A patch that mixes arginines with exposed hydrophobic side chains poses an awkward problem: a binder must cover the greasy surface without stranding the charges and backbone groups beside it. Here the patch belonged to the ATP-binding protein of a bacterial ABC transporter, and the binder was a nanobody. Every structure and outcome below was computed, and none was measured.

Target: MQDIVMHALCKSFGEKSVLRNVSGTLAAGCITGLMAPSGAGKTTLLRILMGLEQADSGRIDGLDGLRLSAVFQEDRLCDQLDGVSNLRLVTPSLSRAEVRNALEAVGLADCIGQPTRELSGGQRRRVAILRGLLADYDLLILDEPFKGLDRETKQLVIEDTQRRCMGKTVLLVTHDPTELDALGVTELLTGLE

Starting nanobody: EVQLVESGGGLVQPGGSLRLSCAASGRPPSIIAMGWFRQAPGQEREFVALIYFDGTDPDYSDSAKGRFTISRDNAKNTVYLQMNSLKPEDTGVYFCAAFLIIFPAEEYWGQGTQVTVSS

Folding the sequences together gives this model.
């Protein structure tokens, strides 16, 4: 796994300039933080990294052929499946028991077996986070993953996230510096307005 | 877009058997699982069975275990639900679903096939 290096990325939609010479590095095996102000630039950057959007100019080195996993601001679960089945979609190497244990570790033991459409927002959020963390990936993108979780639940999920992200290449987008501190993030991506 | 077409429903006596089929067509980017759900009048859809395309062993609801078997034709995006020892409580519309994990996750649903278990 090599570093992912962005070189002067630019992107506009019509007359609206969204990315202006954005450069930076996602260091391999590290969590890199991005503290973006409210605005459209972070989403566009993330979509370019995921191959869902093309930059107008610039380039990205080290991204070709990578397996991606992502946790979006919306949960984006398969609503008719329970948490175990949602996770098993992306975890072929894990047993049912291992998937169940992961759900229990983030406080979801009591809702195993319920379709995710019946879960609270915070419960669905935790399933979505775990789905991203447990997938086989080379790059994980976490887009404000902990937003909306209460303090005690957030602490539990961040601790689980830290353990699962050890040695992984991760981009964490957050506006909360305490999340960066709790995850031990020392690398920051700058350059977004 | 994925299109799902169910077939094989019908009227059957208690203790009987039916085999449902679901064919996926169109240009799906990648289906990773397909499953069966059922809905009795006035009820929510309930899970019946799910088969994973990577070879992970299938999942069944408690009511389906031991009586129903989900299987897949490896050469086609077609799944089957073999339903044995049918009971009146199995009556309902059976829907096929296909699940994709792309950005974002997507579910596709068929129109359903009626299964009626009665004397």
């Amino acid at each position: 796994m090599q570093d992912i290096v962005m070189h002067a990325l630019c992107k506009s939609f019509g007359e609206k300039s969204v990315l202006r010479n954005v450069s930076g590095t996602l260091a391999a095996g590290c969590i890199t933080g991005l503290m973006a102000p409210s605005g459209a630039g972070k989403t566009t950057l993330l979509r370019i990294l995921m191959g869902l959007e093309q930059a107008d100019s610039g380039r990205i080195d080290g991204l070709d052929g990578l397996r991606l996993s992502a946790v979006f601001q919306e949960d984006r679960l398969c609503d008719q499946l329970d948490g175990v089945s949602n996770l098993r979609l992306v975890t072929p190497s894990l047993s049912r028991a291992e998937v169940r244990n992961a759900l229990e570790a983030v406080g979801l033991a009591d809702c195993i077996g319920q379709p995710t459409r019946e879960l609270s927002g915070g419960q669905r959020r935790r399933v979505a986070i775990l789905r991203g963390l447990l997938a086989d990936y080379d790059l994980l993108i976490l887009d404000e993953p902990f937003k909306g979780l209460d303090r005690e639940t957030k602490q539990l999920v961040i601790e689980d996230t830290q353990r699962r992200c050890m040695g992984k290449t991760v981009l964490l987008v957050t506006h909360d510096p305490t999340e960066l501190d709790a995850l031990g993030v020392t690398e920051l991506l700058t350059g977004l307005e | 877009e994925v299109q799902l077409v169910e077939s094989g429903g019908g009227l059957v006596q208690p203790g009987g058997s039916l085999r449902l089929s679901c064919a996926a067509s169109g240009r799906p980017p990648s289906i990773i699982a397909m499953g069966w759900f059922r809905q009795a009048p006035g009820q929510e859809r309930e899970f019946v069975a799910l088969i994973y395309f990577d070879g992970t062993d299938p999942d069944y609801s408690d009511s389906a275990k031991g009586r129903f078997t989900i299987s897949r034709d490896n050469a086609k995006n077609t799944v089957y639900l073999q339903m044995n020892s049918l009971k009146p409580e199995d009556t309902g519309v059976y829907f096929c679903a296909a699940f994709l994990i792309i950005f974002p996750a997507e579910e596709y649903w068929g129109q359903g096939t009626q299964v009626t278990v009665s004397s």

Residues are numbered sequentially along each chain, without an antibody scheme. At the start, the nanobody's CDR2 faced target R88, L89, P92 and R96, its CDR3 reached from target M50 and F72 across to C78 and V90, and its framework touched target Q80, L81 and R117. Each trial made substitutions in the best nanobody so far, the incumbent, and was compared with it.

The first trial, L50V+Y52E, was predicted to bind much worse. In CDR2, L50 had rested against target L81, and Y52 against target R88 and L89. The variant had no reliable modelled pose, so its contacts could not be read. Both substitutions removed hydrophobic surface, but their effects could not be separated.

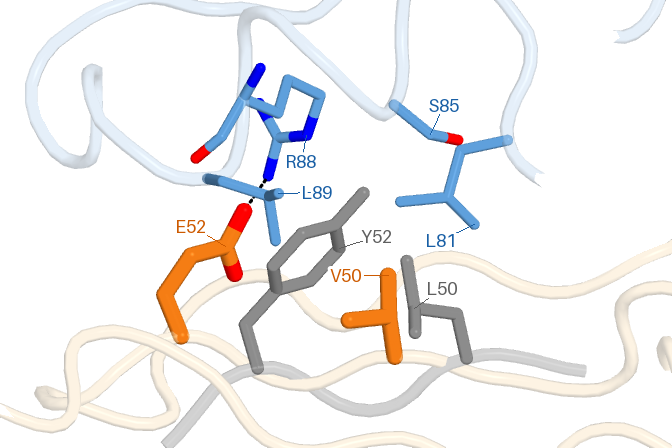
L50V+Y52E near target L81, S85, R88 and L89, with old side chains gray, new ones orange and target residues blue. In every panel, a dashed line is a polar contact in that particular model; only those that persist from model to model count as bonds in the text.

D54P+P104T was predicted to strengthen binding and became the incumbent. Position 54 in CDR2 still touched target P92, and position 104 in CDR3 still touched target R76. Elsewhere, binder Y52 gained a hydrogen bond to target S85, and binder A105 settled against target L77 and C78. Moving a proline from one loop to another may have adjusted both, though neither substitution could be credited alone.

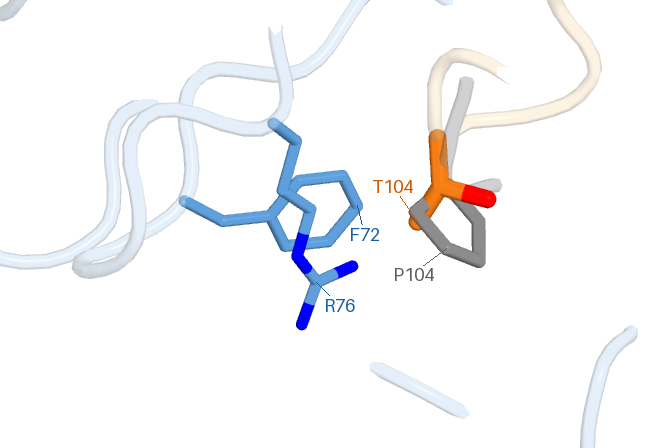
P104T with target F72 and R76.

With D57E+F103Q, predicted affinity was lower. Position 57 in CDR2 kept its backbone hydrogen bond to target R88, but neighbouring P58 lost its own to target R96. In CDR3, F103 had lain among target M50, L52, L68 and F72, whereas glutamine reached only L52 and F72. A polar amide probably suited that hydrophobic cluster poorly, although D57E may have contributed.

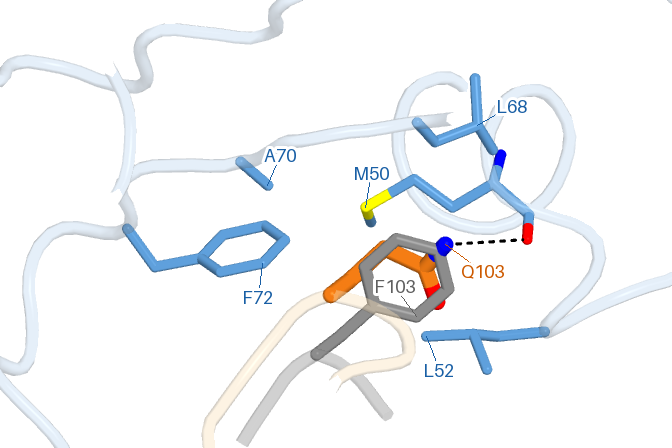
F103Q with target M50, L52, L68, A70 and F72.

Y52Q made the nanobody much less likely to bind, by the model. Glutamine still touched target R88 and hydrogen-bonded to its backbone, but the tyrosine's contacts with target S85 and L89 disappeared, and binder L50 left target L81. The new bond apparently could not replace a broad aromatic ring.

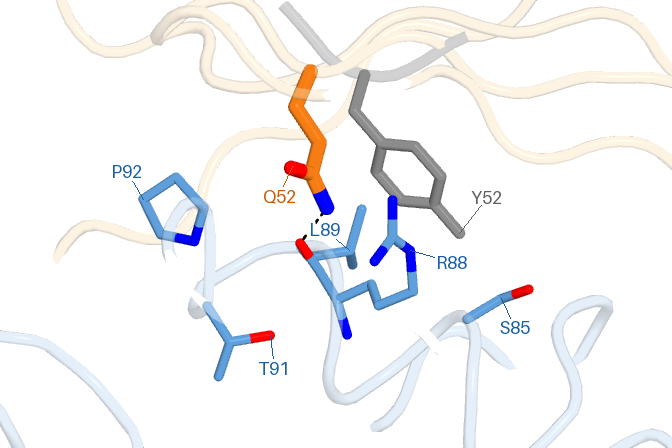
Y52Q with target S85, R88, L89, T91 and P92.

Predicted binding was stronger with I32N, which joined the incumbent. Isoleucine at this CDR1 position had simply leaned on target L89. Asparagine kept that contact and added a hydrogen bond to the L89 backbone, while binder F99 also reached L89. Even a hydrophobic residue has a polar backbone, and a short amide seemed well placed to use it.

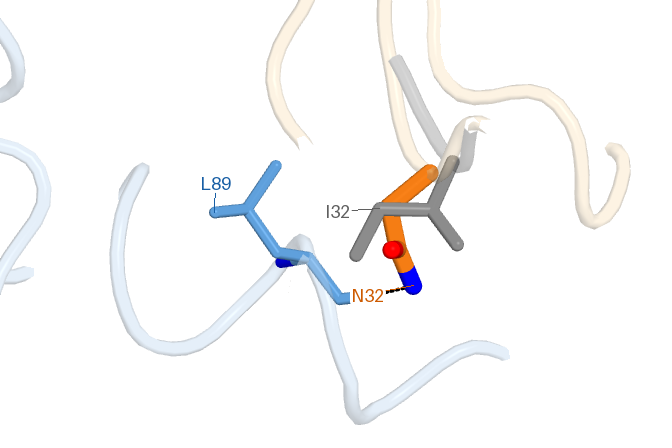
I32N with target L89.

Y52P was predicted to weaken binding greatly. Proline touched target R88 but lost target S85 and L89, and binder T104 came away from target R76. Its small ring probably could not span the same surface, and it may also have strained the backbone.

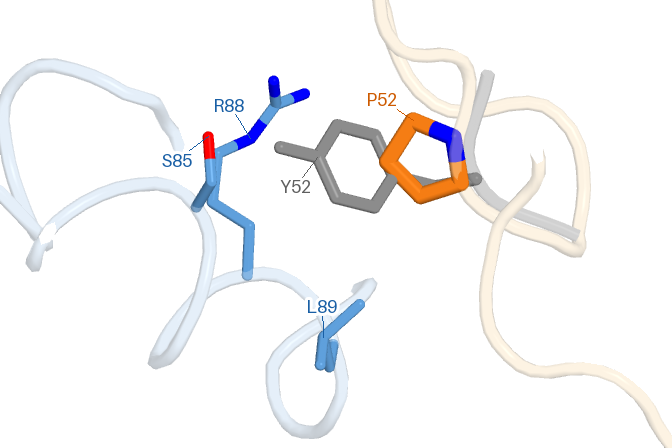
Y52P with target S85, R88 and L89.

E107D left predicted affinity essentially unchanged, and the incumbent stayed. This CDR3 glutamate had touched target C78 and hydrogen-bonded to the backbone of target D79, while the shorter aspartate made no lasting contact. Those interactions evidently contributed little.

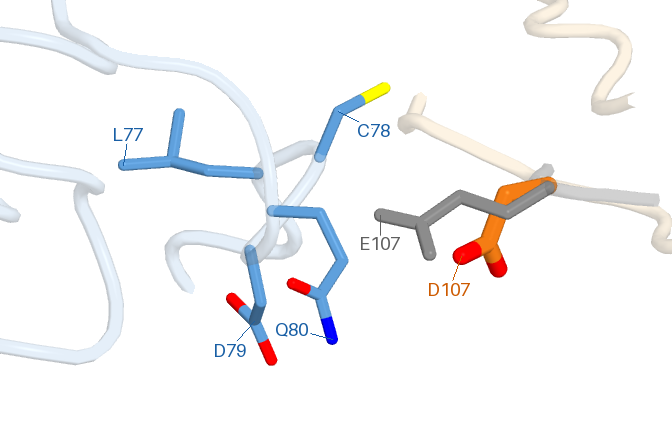
E107D with target L77, C78, D79 and Q80.

The CDR3 pair F99Y+F103G was predicted to bind worse. Tyrosine at 99 preserved the contacts with target C78, L81 and L89. Glycine at 103 only grazed target F72, abandoning M50, L52, L68 and A70, although binder D57 gained a salt bridge to target R96. Uncovering the cluster was the likelier cause, but a cost from the added hydroxyl could not be excluded.

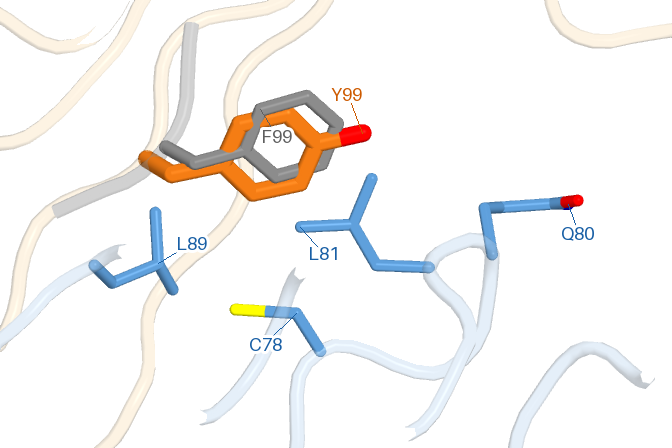
F99Y with target C78, Q80, L81 and L89.

For A105W, also in CDR3, predicted binding was weaker. Tryptophan added target R76 to the alanine's contacts with L77 and C78. However, binder F99 lost target L81, F103 lost target F72, and T104 lost target R76. The large, rigid ring may have fitted only by displacing its own loop.

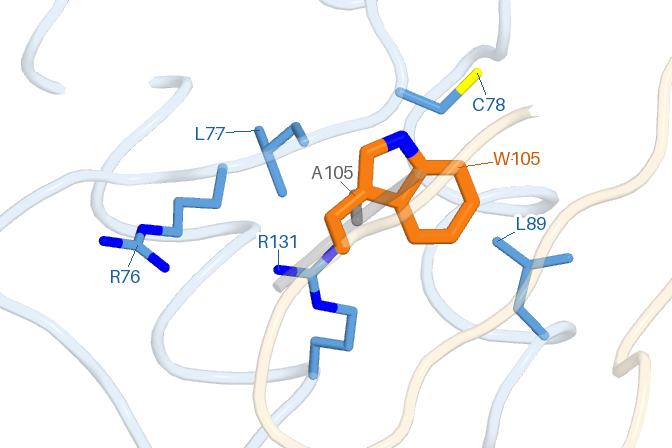
A105W with target R76, L77, C78, L89 and R131.

N32Y lowered predicted affinity. Tyrosine lay against target L89 and V90 but gave up the hydrogen bond to the L89 backbone. CDR3 rearranged its contacts around target R76, while binder F99 lost target L89 and binder T56 lost target P92. As with isoleucine, hydrophobic contact seemed worth less here than the asparagine's bond.

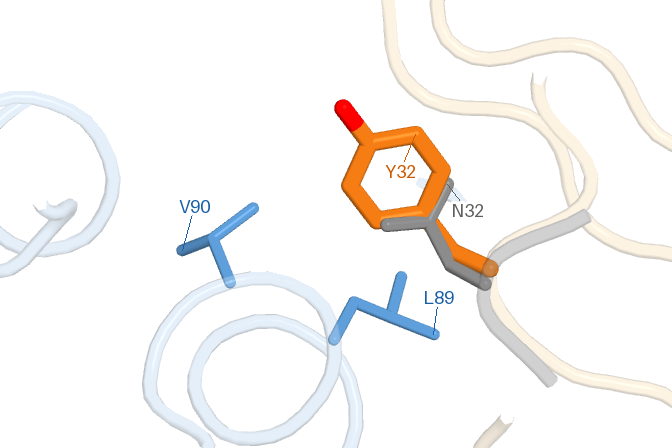
N32Y with target L89 and V90.

A105L was predicted to bind better and was carried forward. Leucine touched target R76, L77 and C78, as tryptophan had, but also made a backbone hydrogen bond to R76, and binder T104 stayed in contact. In the framework, E44 and R45 engaged target R117, and F47 met target L81. Binder N32 stopped packing against target L89, F99 left target L81, and F103 left target F72. The F99 and F103 losses had also occurred with tryptophan, so they could not alone explain that result. Leucine plausibly filled the space while letting the nanobody seat better.

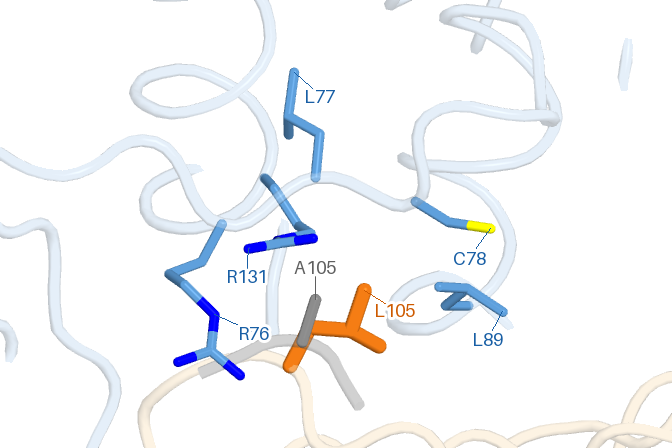
A105L with target R76, L77, C78, L89 and R131.

P29S made no appreciable difference to predicted binding and was not kept. Neither residue at this CDR1 position held a contact with the target. Elsewhere, binder F103 regained target F72, and binder D59 packed less against target R88.

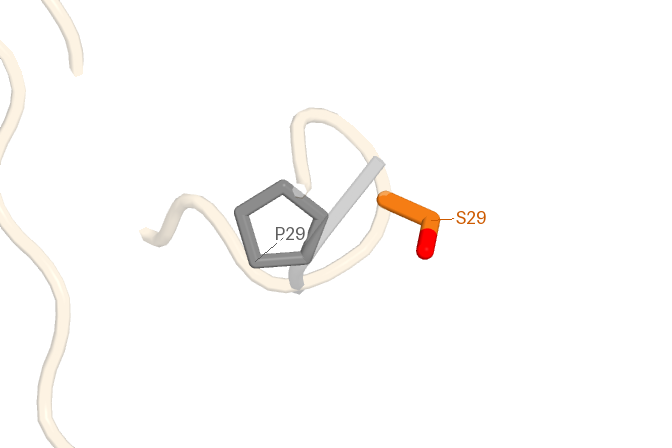
P29S, with no target residue near enough to draw.

With I101V, predicted affinity was about the same, so isoleucine remained. The shorter CDR3 side chain still covered target L89 and V90 but no longer reached R131, while binder E107 touched target C78. The reach to R131 appeared dispensable.

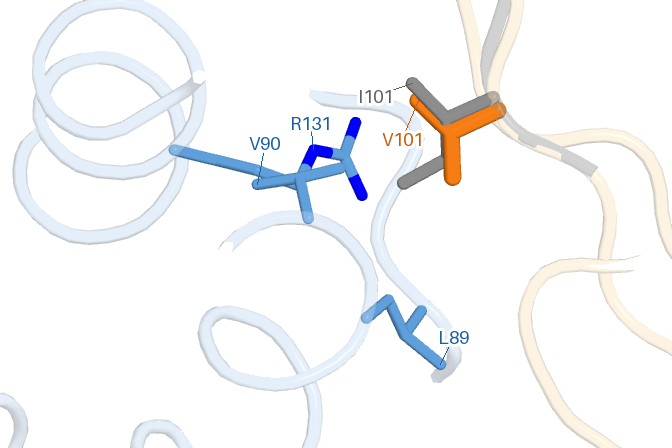
I101V with target L89, V90 and R131.

T56G was about as likely to bind as the incumbent, by the model, and did not replace it. This CDR2 threonine had hydrogen-bonded to target R88 and touched target P92, whereas glycine merely brushed R88. Neighbouring binder residues also engaged both, which perhaps cushioned the loss.

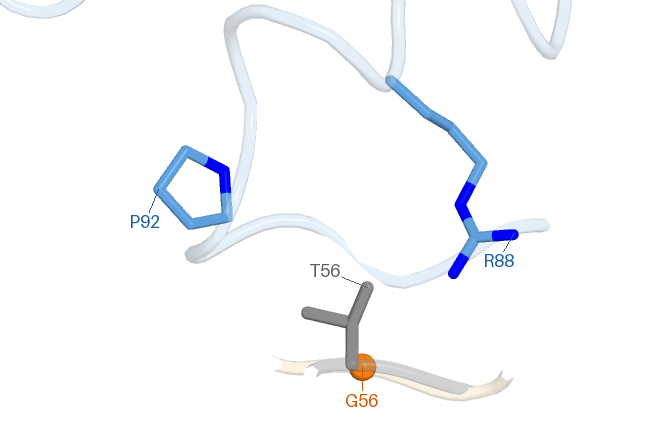
T56G with target R88 and P92.

F53I+I101V was predicted to bind no better or worse, leaving the incumbent in place. Position 53 in CDR2 had no stable target contact with either side chain. Valine again kept target L89 and V90 and lost R131, and binder F103 picked up target A70. Unlike its neighbour Y52, F53 did not seem to need its ring.

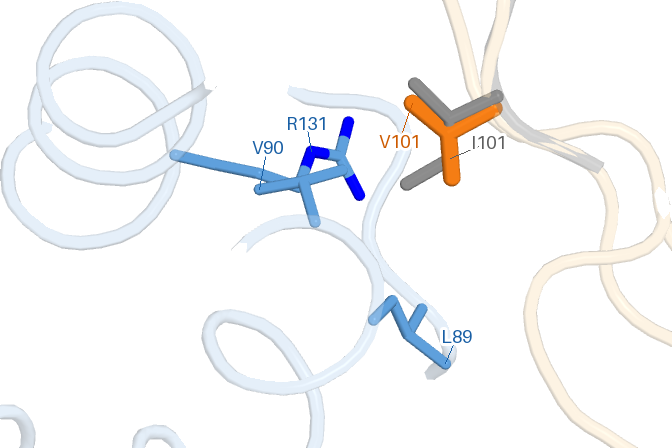
I101V, made together with F53I, beside target L89, V90 and R131.

Predicted binding held steady with A33G, which was set aside. Alanine and glycine at this CDR1 position both only skimmed target L89, so the methyl group probably mattered little. Binder N32 and F103 regained packing against target L89 and F72 respectively, while I101 lost target R131.

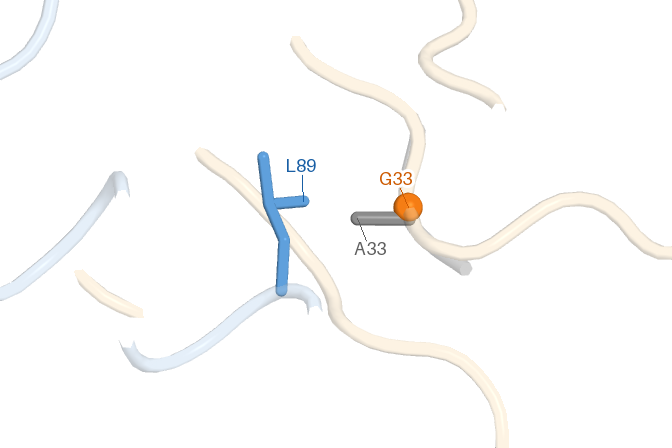
A33G with target L89.

Y52S was predicted to weaken binding. Serine made no persistent contact where tyrosine had covered target R88 and L89. Binder T56 lost target R88 and P92, and D59 lost its hydrogen bond to target S85, though D57 gained a salt bridge to target R96. The ring may therefore have supported the surrounding loop as well. The contacts did not explain why serine cost less than glutamine or proline, which had been tested on earlier incumbents.

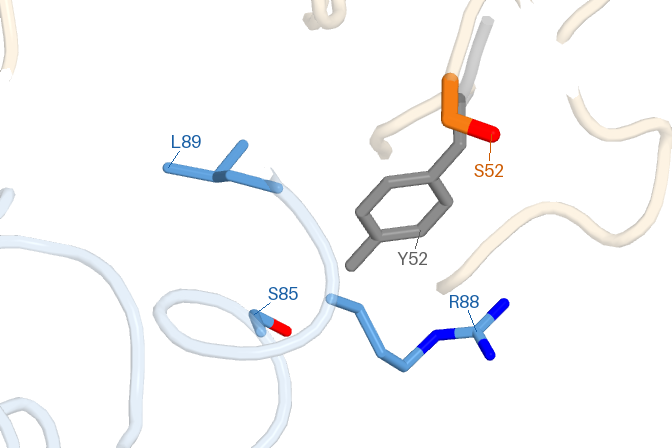
Y52S with target S85, R88 and L89.

The best design overall carried I32N+D54P+P104T+A105L. It was predicted to bind far better than the starting nanobody, with a confidently modelled interface.

Final nanobody: EVQLVESGGGLVQPGGSLRLSCAASGRPPSINAMGWFRQAPGQEREFVALIYFPGTDPDYSDSAKGRFTISRDNAKNTVYLQMNSLKPEDTGVYFCAAFLIIFTLEEYWGQGTQVTVSS

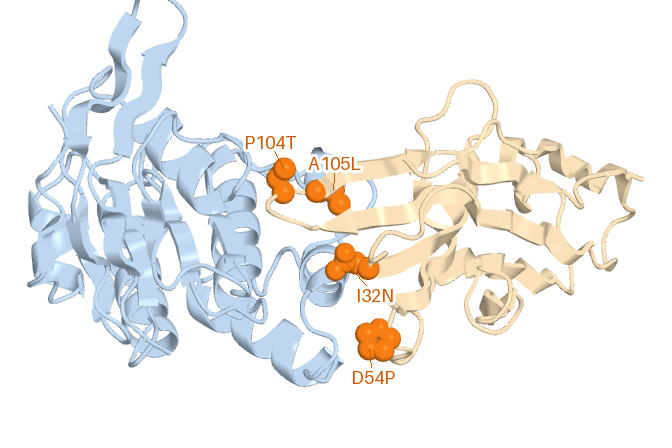
The whole final complex, with the target pale blue, the nanobody pale orange and side chains that differ from the start as orange spheres.

For this target, the predictions favor tyrosine at binder position 52 over target R88 and L89, a short hydrogen-bonding amide at 32 for the L89 backbone, and leucine at 105 against target R76, L77 and C78. They also favor P54 and T104 as a pair, and phenylalanine at 103 on the cluster around target M50, L52 and L68, although that position was only changed alongside others. Binder 101 accepted either isoleucine or valine over target L89 and V90. The model further paired binder D59 with target R88 and R96, paired E44 with target R117, and placed F37, F47, L50 and W109 on the target's Q80–L81 stretch, though no trial tested these individually. Positions 29, 33, 53, 56 and 107 tolerated the substitutions tried. The predictions argue against giving up the ring at 52, putting bulky aromatics at 32 or 105 and, less certainly, leaving a polar residue or glycine at 103.